Minibinder mutations against a Ramlibacter Crp/Fnr family transcriptional regulator

Target sequence: MREEPLLSAQERAAICGGRWFAGLAPTLRHDLLRVLRVRRHADGECIFERGAPALEWLGCAAGAVRIASTTPAGKELTLTYVRPGRWFGDPPLAAETVRSHDAFAQGPATTVAVSRAHLLDVLRAHPDFAVALVQLQGLRLQQAFGLLEDVASLTLRARLARQLLHLMRGHGEACRGGEVRIALRLQQHRLAELIGCSRQRVNEQLRALAADQVIRREKGLLVVRSPHRLQDVAASGSH

Starting binder, 72 residues: MSELEKIKKLKKEMEEIQKEFYENINKDDPDGLEEFAKKMLKILETLSSAFPLVAFFAKQYKPVLLFLVKRR

Modelled complex:
């Protein structure tokens, strides 16, 4: 008997507690859990590449997955990060499905995978699964419209503010006076990728926010001096 | 029409289709699922041609919608 990697209790809780998964009928959840295969990834490991055959549908059980694409000019763009409890990848419902994007582990990560054969079996046994997949992919399409609206309507300053708020939620440490330190060294090139501008333009906007006393630096880390003012910048930057 | 106005119009159309789907979900109504899928496929076609930046997101949705159309 060959032993497969098993989910830890925490990893299983992340999958089972994901909002989309938890909303499925109990028998559907059971059947999906029975067919999962567990994969563990080192930091930076390529999970799949654009254009490769899509053989499995995946979920994140621990760590994070970075979704990326390459422009025709060869420039890499980060599209989103997948957290534990979230699913990703092109569902391989047709035999010739190919990956539409790249996926990399961001830090050590654990994924779960459902083969095409098992996915189709679950779809046949559970007609509501197709509806659930429609709902899940519809949420992703709403994210795409959000991105379009941001690019079309927000200034670079506002887009930067939205990214800093996001990072603050994930890595913020409370400081005196209501300040929040982002306890992660933020490379300017990563910010530039996320908001679609040059490193120079990101630096200019960081300086502008600092001059307006919205942020400051402390020993290489960004400190949000007023989360409320940062939120106002993110909300008020429409063209 | 501005680019933002085009984006908002298409988003509103999509949301109306999704709202109708949610309000009328019937697990045993394959005609309703097929109609929804055909409407959404048209949205995705427009989105992909008008806004290549997000075409990657639309591509993930197409296989699920095509599956619903072909279930019959």
């Amino acid at each position: 008997m060959r032993e497969e990697p098993l989910l830890s209790a925490q990893e299983r809780a992340a999958i089972c507690g994901g909002r989309w998964f938890a909303g499925l009928a109990p028998t559907l959840r059971h059947d999906l859990l029975r067919v999962l295969r567990v994969r563990r990834h080192a930091d930076g490991e390529c999970i799949f590449e654009r254009g490769a055959p899509a053989l499995e549908w995946l979920g994140c059980a621990a760590g994070a997955v970075r979704i990326a694409s390459t422009t025709p000019a060869g420039k890499e763009l980060t599209l989103t990060y997948v957290r534990p409890g979230r699913w990703f990848g092109d569902p391989p419902l047709a035999a010739e499905t190919v990956r539409s994007h790249d996926a990399f582990a961001q830090g050590p990560a654990t994924t779960v995978a459902v083969s095409r054969a098992h996915l189709l079996d679950v779809l046949r046994a559970h007609p509501d699964f197709a509806v659930a997949l429609v709902q899940l992919q519809g949420l992703r399409l709403q994210q795409a419209f959000g991105l379009l609206e941001d690019v079309a309507s927000l200034t670079l300053r506002a887009r930067l503010a939205r990214q800093l708020l996001h990072l603050m939620r994930g890595h913020g440490e409370a400081c005196r006076g209501g300040e929040v330190r982002i306890a992660l060294r933020l490379q300017q090139h990563r910010l530039a990728e996320l908001i679609g501008c040059s490193r120079q333009r990101v630096n200019e906007q960081l300086r502008a926010l600092a001059a307006d006393q919205v942020i400051r630096r402390e020993k290489g880390l960004l400190v949000v001096r007023s989360p409320h003012r940062l939120q106002d910048v993110a909300a008020s930057g429409s063209h | 029409m501005s680019e933002l106005e085009k984006i908002k119009k298409l988003k509103k159309e999509m949301e109306e289709i999704q709202k109708e789907f949610y309000e009328n979900i019937n697990k045993d109504d394959p005609d309703g699922l097929e109609e929804f899928a055909k409407k959404m496929l048209k949205i995705l076609e427009t989105l992909s041609s008008a806004f290549p930046l997000v075409a990657f997101f639309a591509k993930q949705y197409k296989p699920v919608l095509l599956f619903l159309v072909k279930r019959r």

The site on the regulator centered on a helical stretch from A130 to S153, where V131, V134, L141, F145 and L148 offered nonpolar surface among polar residues such as Q142 and E149. The binder laid its first helix along this stretch, with support from its second. Its third helix reached toward target L79, L93, H101 and L123. Every structure and binding outcome here was computed, and none was measured. Each round mutated the parent, meaning the best design up to that point.

Round 1. L53E+K59N changed binder loop residue L53, which lay against target L147, and K59 in helix 3, which touched target S100 and sat near R50. Against the target, this variant was predicted to perform better than the starting design, and it became the parent. E53 rested on L148, while N59 only grazed D90 and S100. Removing a positive charge beside R50 plausibly relieved repulsion, although neither mutation was tested alone.

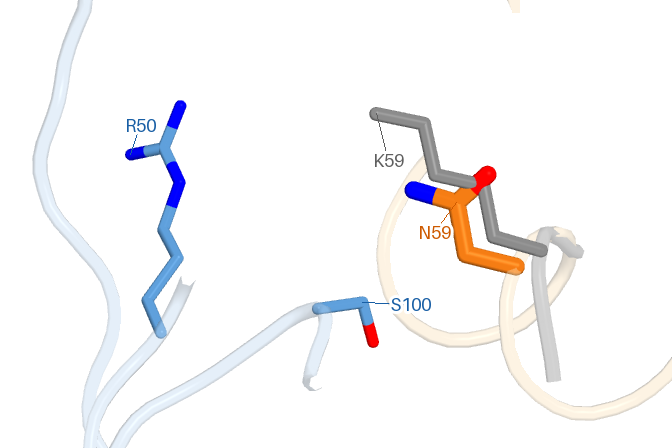
Binder mutation K59N near target R50 and S100, with the old side chain in gray, the new one in orange and target residues in blue. The close-ups each come from a single predicted structure, whose polar contacts are dashed; the discussion ignores those that don't recur across predictions.

Round 2. E53L+F67V restored the loop leucine in place of E53, which touched target L148, and shortened F67 in helix 3, which contacted target L93 and L123. The binder bearing this pair was expected to stick to the target worse than the parent. L53 only brushed L79, and V67 kept L93 but lost L123. A hydrogen bond from binder E15 to target Q142 also disappeared. Valine was probably too short to span the nonpolar patch, though the loop reversion may have contributed.

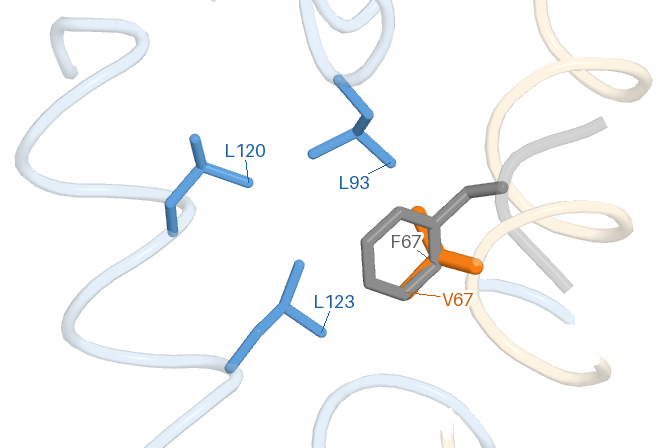
Binder mutation F67V with target L93, L120 and L123.

Round 3. E53M+L68A replaced E53, against target L148, and L68 in helix 3, which made only glancing contact with target A130 and V134. The computed binding verdict was unfavorable. M53 still met L148, whereas A68 had no stable partner on the target. Binder F21 lost V134, and E15 lost its bond to Q142. The leucine may have supported neighboring side chains, but its effect could not be separated from that of losing the glutamate.

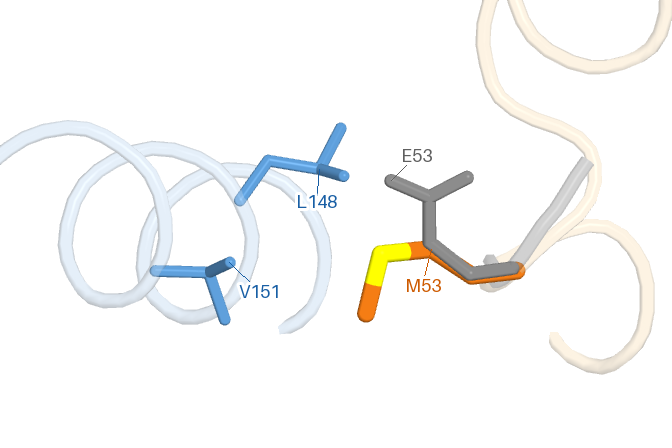
Binder mutation E53M with target L148 and V151.

Round 4. I7L+F67A altered I7 in helix 1, which leaned on target L148, and F67, which bridged target L93 and L123. According to the prediction, the variant bound the target worse than the parent. L7 spread onto F145 and E149 while keeping L148, but A67 reached only L93. Binder M14 and E15 both lost Q142. As with valine, a small residue at 67 gave up L123, suggesting that this position needed bulk.

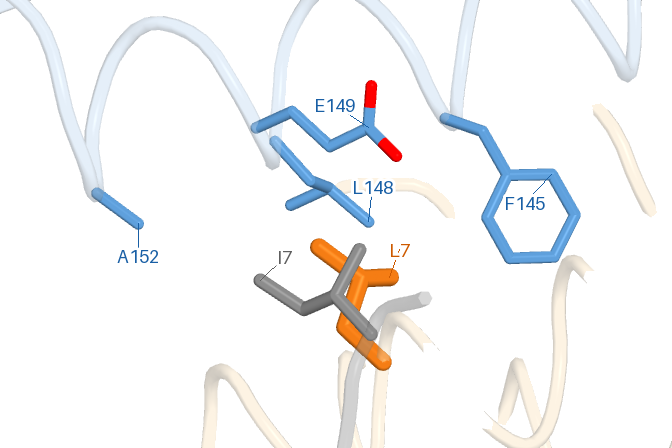
Binder mutation I7L with target F145, L148, E149 and A152.

Round 5. K11L+Y22N changed two residues of helix 1. K11 lay across target F145 and formed a salt bridge with E149, and Y22 rested against target Q135. In the model, the parent remained by far the better binder. L11 retained F145 without the salt bridge, and N22 hardly reached Q135. Binder L4 and I7 also lost contacts around L148, E149 and A152. Lysine offers both a nonpolar stem and a charged tip, and leucine could replace only the stem, which probably explained part of the drop.

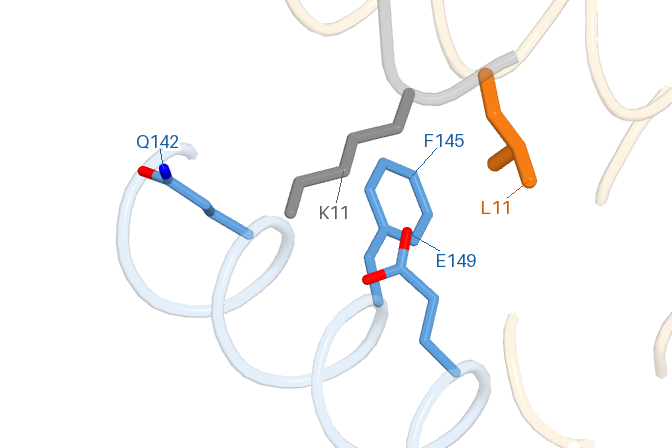
Binder mutation K11L with target Q142, F145 and E149.

Round 6. I7V+L68T trimmed I7, next to target L148, and put a polar residue in place of L68, on the fringe of target A130 and V134. The variant was predicted to perform far worse than the parent. V7 touched L148 and E149, and T68 remained marginal, so the contacts did not explain a loss this large. Both new residues branch at the beta carbon, but only at 68 was that branching new, and it may have strained the helix.

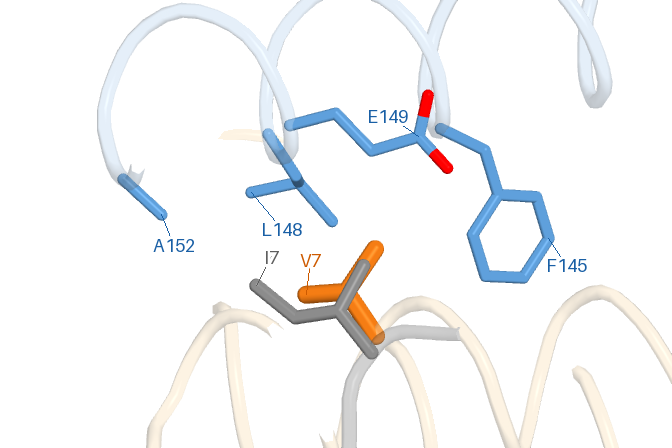
Binder mutation I7V with target F145, L148, E149 and A152.

Round 7. L4Y+K11I replaced L4, which contacted target E149, A152 and S153 from the start of helix 1, and K11, the partner of target F145 and E149. The resulting binder was expected to stick far less well than the parent. Y4 kept only A152 and I11 only F145, while binder L10 lost F145. With the salt bridge gone and neither position holding E149, this end of the helix was probably poorly anchored.

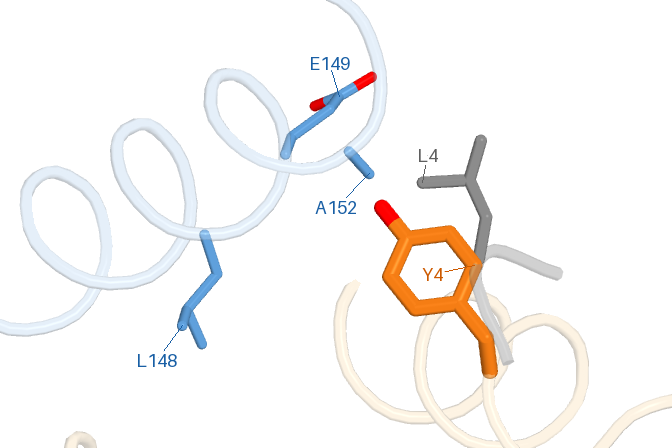
Binder mutation L4Y with target L148, E149 and A152, the old binder laid onto the new pose.

Round 8. L4M+K11Y returned to the same positions, L4 by target E149, A152 and S153, and K11 by target F145 and E149. The modelled verdict on binding was unfavorable. M4 made no lasting contact with the target, and Y11 lay against Q142 and F145. The aromatic ring found additional surface, but this apparently did not make up for the missing charge pair and leucine contacts.

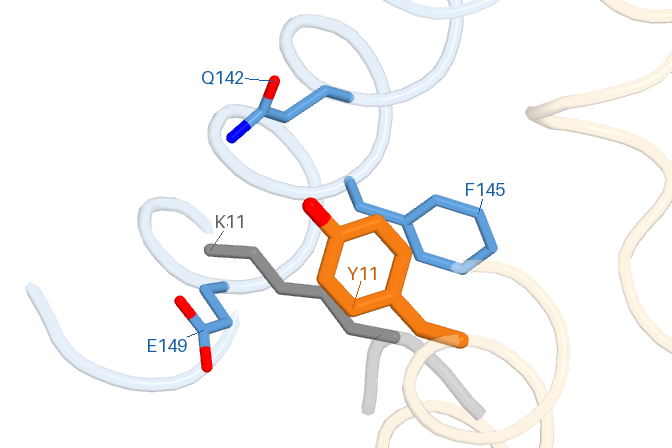
Binder mutation K11Y with target Q142, F145 and E149.

Round 9. L10Y+L44F enlarged L10 in helix 1, which touched target F145, and L44 in helix 2, which touched target L141. The prediction had this variant binding far worse than the parent. Both rings kept the same partners, while binder V54 lost A144 and Q18 replaced E15 in bonding to Q142. These shifts did not clearly account for the outcome. Crowding between the binder's helices, or a poorly accommodated tyrosine hydroxyl, was a possible cause.

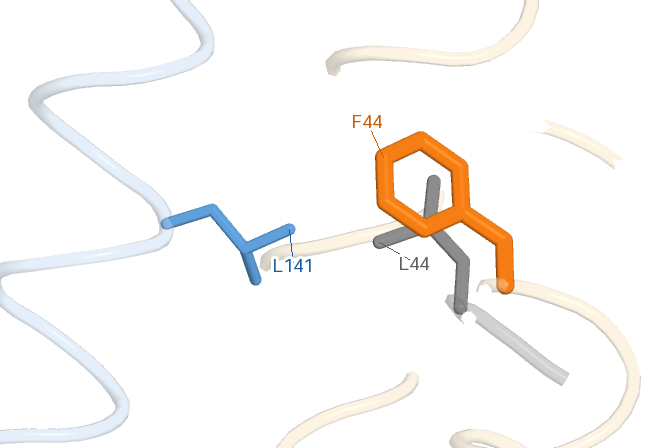
Binder mutation L44F with target L141.

Round 10. L10M+K11F changed the neighbors that shared target F145, of which K11 also paired with E149. The parent was computed to remain the better binder. M10 had no consistent target contact, and F11 met Q142 and F145 much as tyrosine had. Binder L44 lost L141, and V54 lost A144. Every replacement of K11 had removed the salt bridge and accompanied weaker predicted binding, which pointed to the charge, although each came with another mutation.

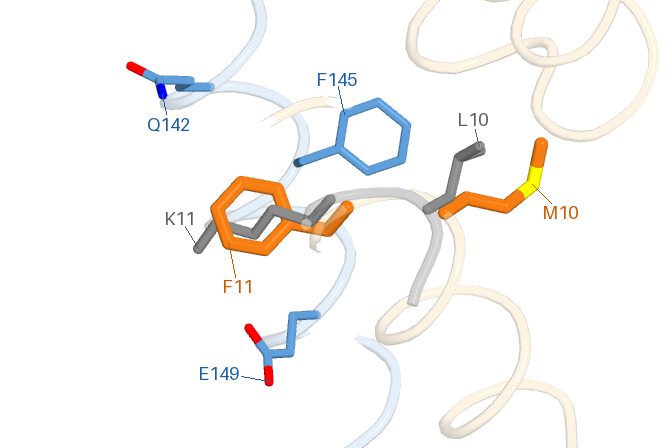
Binder mutations K11F and L10M with target Q142, F145 and E149.

Round 11. Y22F+F67Y removed a hydroxyl from Y22, beside target Q135, and added one to F67, against target L93 and L123. This variant was predicted to perform better than the parent and took its place, carrying E53 and N59 forward. F22 covered V131 and V134 as well as Q135, and Y67 extended to L120 while keeping L93 and L123. Binder P63 also gained P91, and N59 settled against S100. A less polar ring seemed to suit the valines and a longer one the leucine patch, but the gain could not be assigned to either.

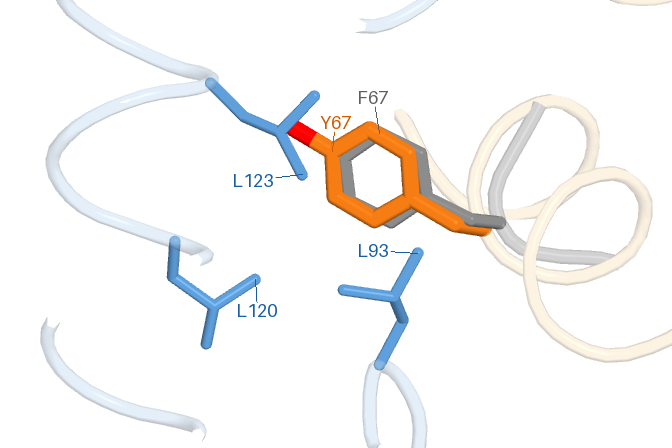
Binder mutation F67Y with target L93, L120 and L123.

Round 12. I7V+F57V shortened I7, against target L148, and F57 in helix 3, which by now contacted target R140, Q143, A144 and L147. The binder bearing both was expected to stick about as well as the parent, which was retained. V7 kept L148. V57 kept R140 and A144 and picked up L141, giving up Q143 and L147. The ring at 57 thus appeared dispensable, and the tolerance of I7V here suggested that L68T had been the main problem in round 6.

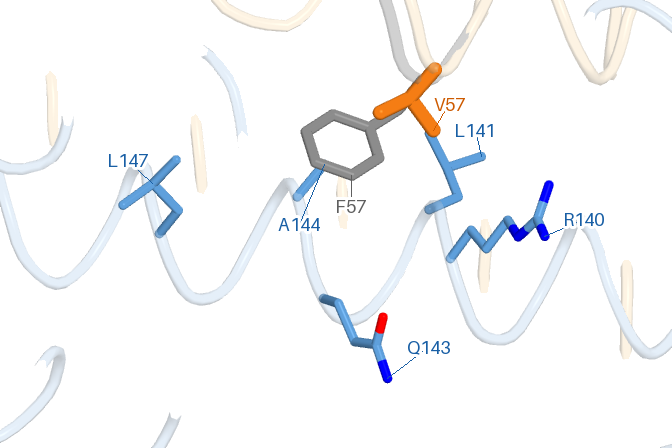
Binder mutation F57V with target R140, L141, Q143, A144 and L147.

Round 13. L10F+L68Q replaced L10, on target F145, and L68, which skimmed target A130 and V134. The predicted binding verdict was unfavorable. F10 stayed on F145 and Q68 remained peripheral, but binder F21 lost both V131 and V134. F21 had also lost V134 in the variant containing L68A. The leucine may therefore have mattered for holding the binder's structure around this patch, despite its slight direct contact.

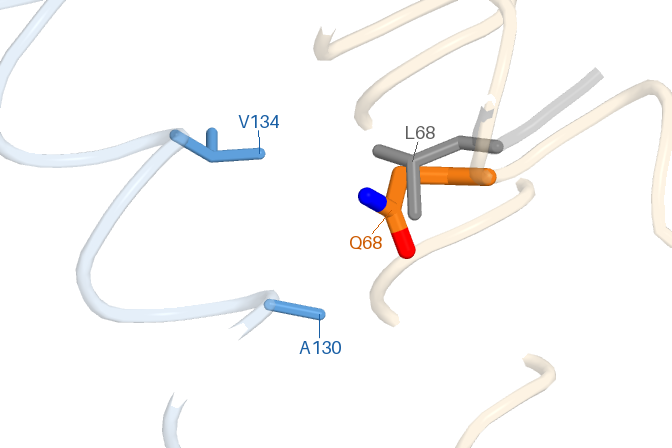
Binder mutation L68Q with target A130 and V134.

Round 14. K8R+F21I changed K8 in helix 1, just within reach of target E149, and F21, which covered target V131 and V134. According to the prediction, the variant bound worse than the parent. R8 formed a salt bridge with E149, but I21 no longer held the target steadily, and binder P63 lost P91. An additional charge pair probably could not compensate for withdrawing the ring from the nonpolar valines.

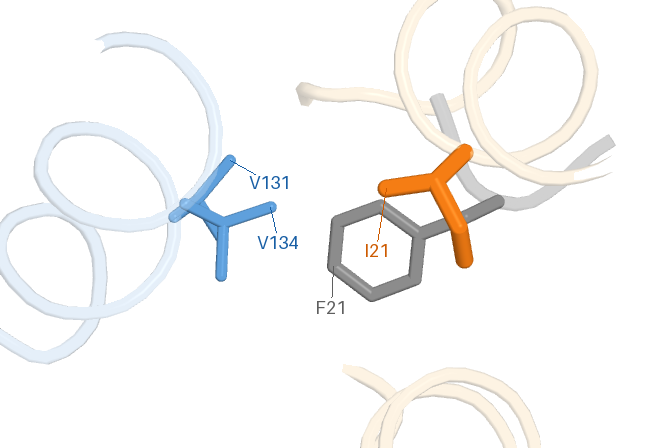
Binder mutation F21I with target V131 and V134.

Round 15. L10F+I25V enlarged L10, on target F145, and shortened loop residue I25, on target V131. In the model the variant roughly matched the parent, which stayed in place. Both new side chains kept their partners. Binder L4, I7 and K8 gained contacts around E149 and S153, while F21, L44 and V54 each lost some contact, so the shifts may have cancelled. The tolerance of L10F pointed toward L68Q as the liability in round 13.

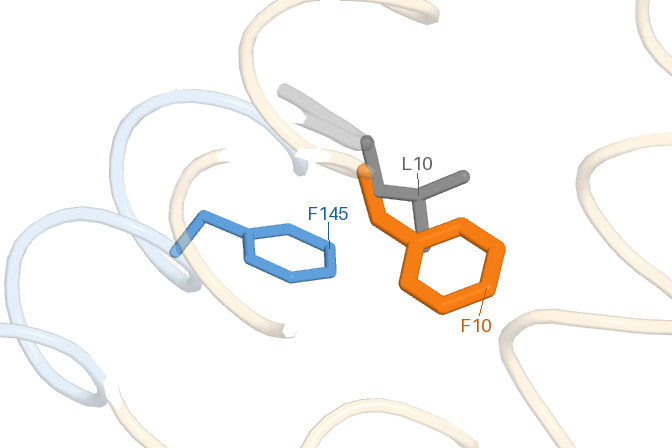
Binder mutation L10F with target F145.

Round 16. E15M+F22L replaced E15 in helix 1, by now only loosely near target Q142, and F22, which lay over target V131, V134 and Q135. The variant was predicted to perform about on par with the parent and was not carried forward. M15 had no persistent target contact, and L22 kept V134 and Q135 but lost V131. Binder Q18 gained a hydrogen bond to the V134 backbone, while F36 and Y61 lost that residue. Leucine apparently supplied enough nonpolar surface at 22, and E15 seemed to contribute little in this parent.

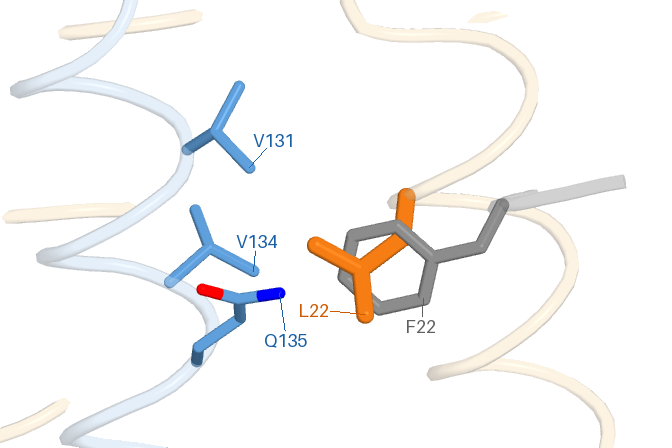
Binder mutation F22L with target V131, V134 and Q135, the old binder laid onto the new pose.

The best design overall was the round 11 variant, Y22F+L53E+K59N+F67Y relative to the start. It was predicted to bind better than the starting design, and its interface was modelled with confidence.

Final sequence: MSELEKIKKLKKEMEEIQKEFFENINKDDPDGLEEFAKKMLKILETLSSAFPEVAFFANQYKPVLLYLVKRR

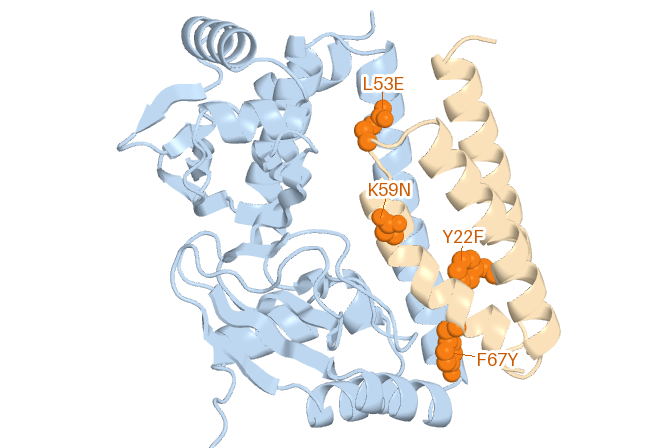
The final complex, with the target in pale blue, the binder in pale orange and side chains that differ from the start as orange spheres.

Overall, the predictions favored a nonpolar face along the target's helix, with binder F21 and phenylalanine or leucine at 22 near V131 and V134. Binder M14, L44 and Y61 covered target L141, and L10 and L47 lay on F145. Toward the end of that helix they favored keeping L4 and K11, the lysine both touching F145 and pairing with E149. Elsewhere they favored a large aromatic at 67 for target L93, L120 and L123, leucine at 68, and the combination of E53 with a neutral residue at 59, near target R50. Valine at 7, 25 or 57 and phenylalanine at 10 appeared tolerable. Since mutations always came in pairs, these assignments remained inferences. The predictions argued against uncharged replacements for K11, shrinking F21 or residue 67, small or polar residues at 68, and L10Y together with L44F.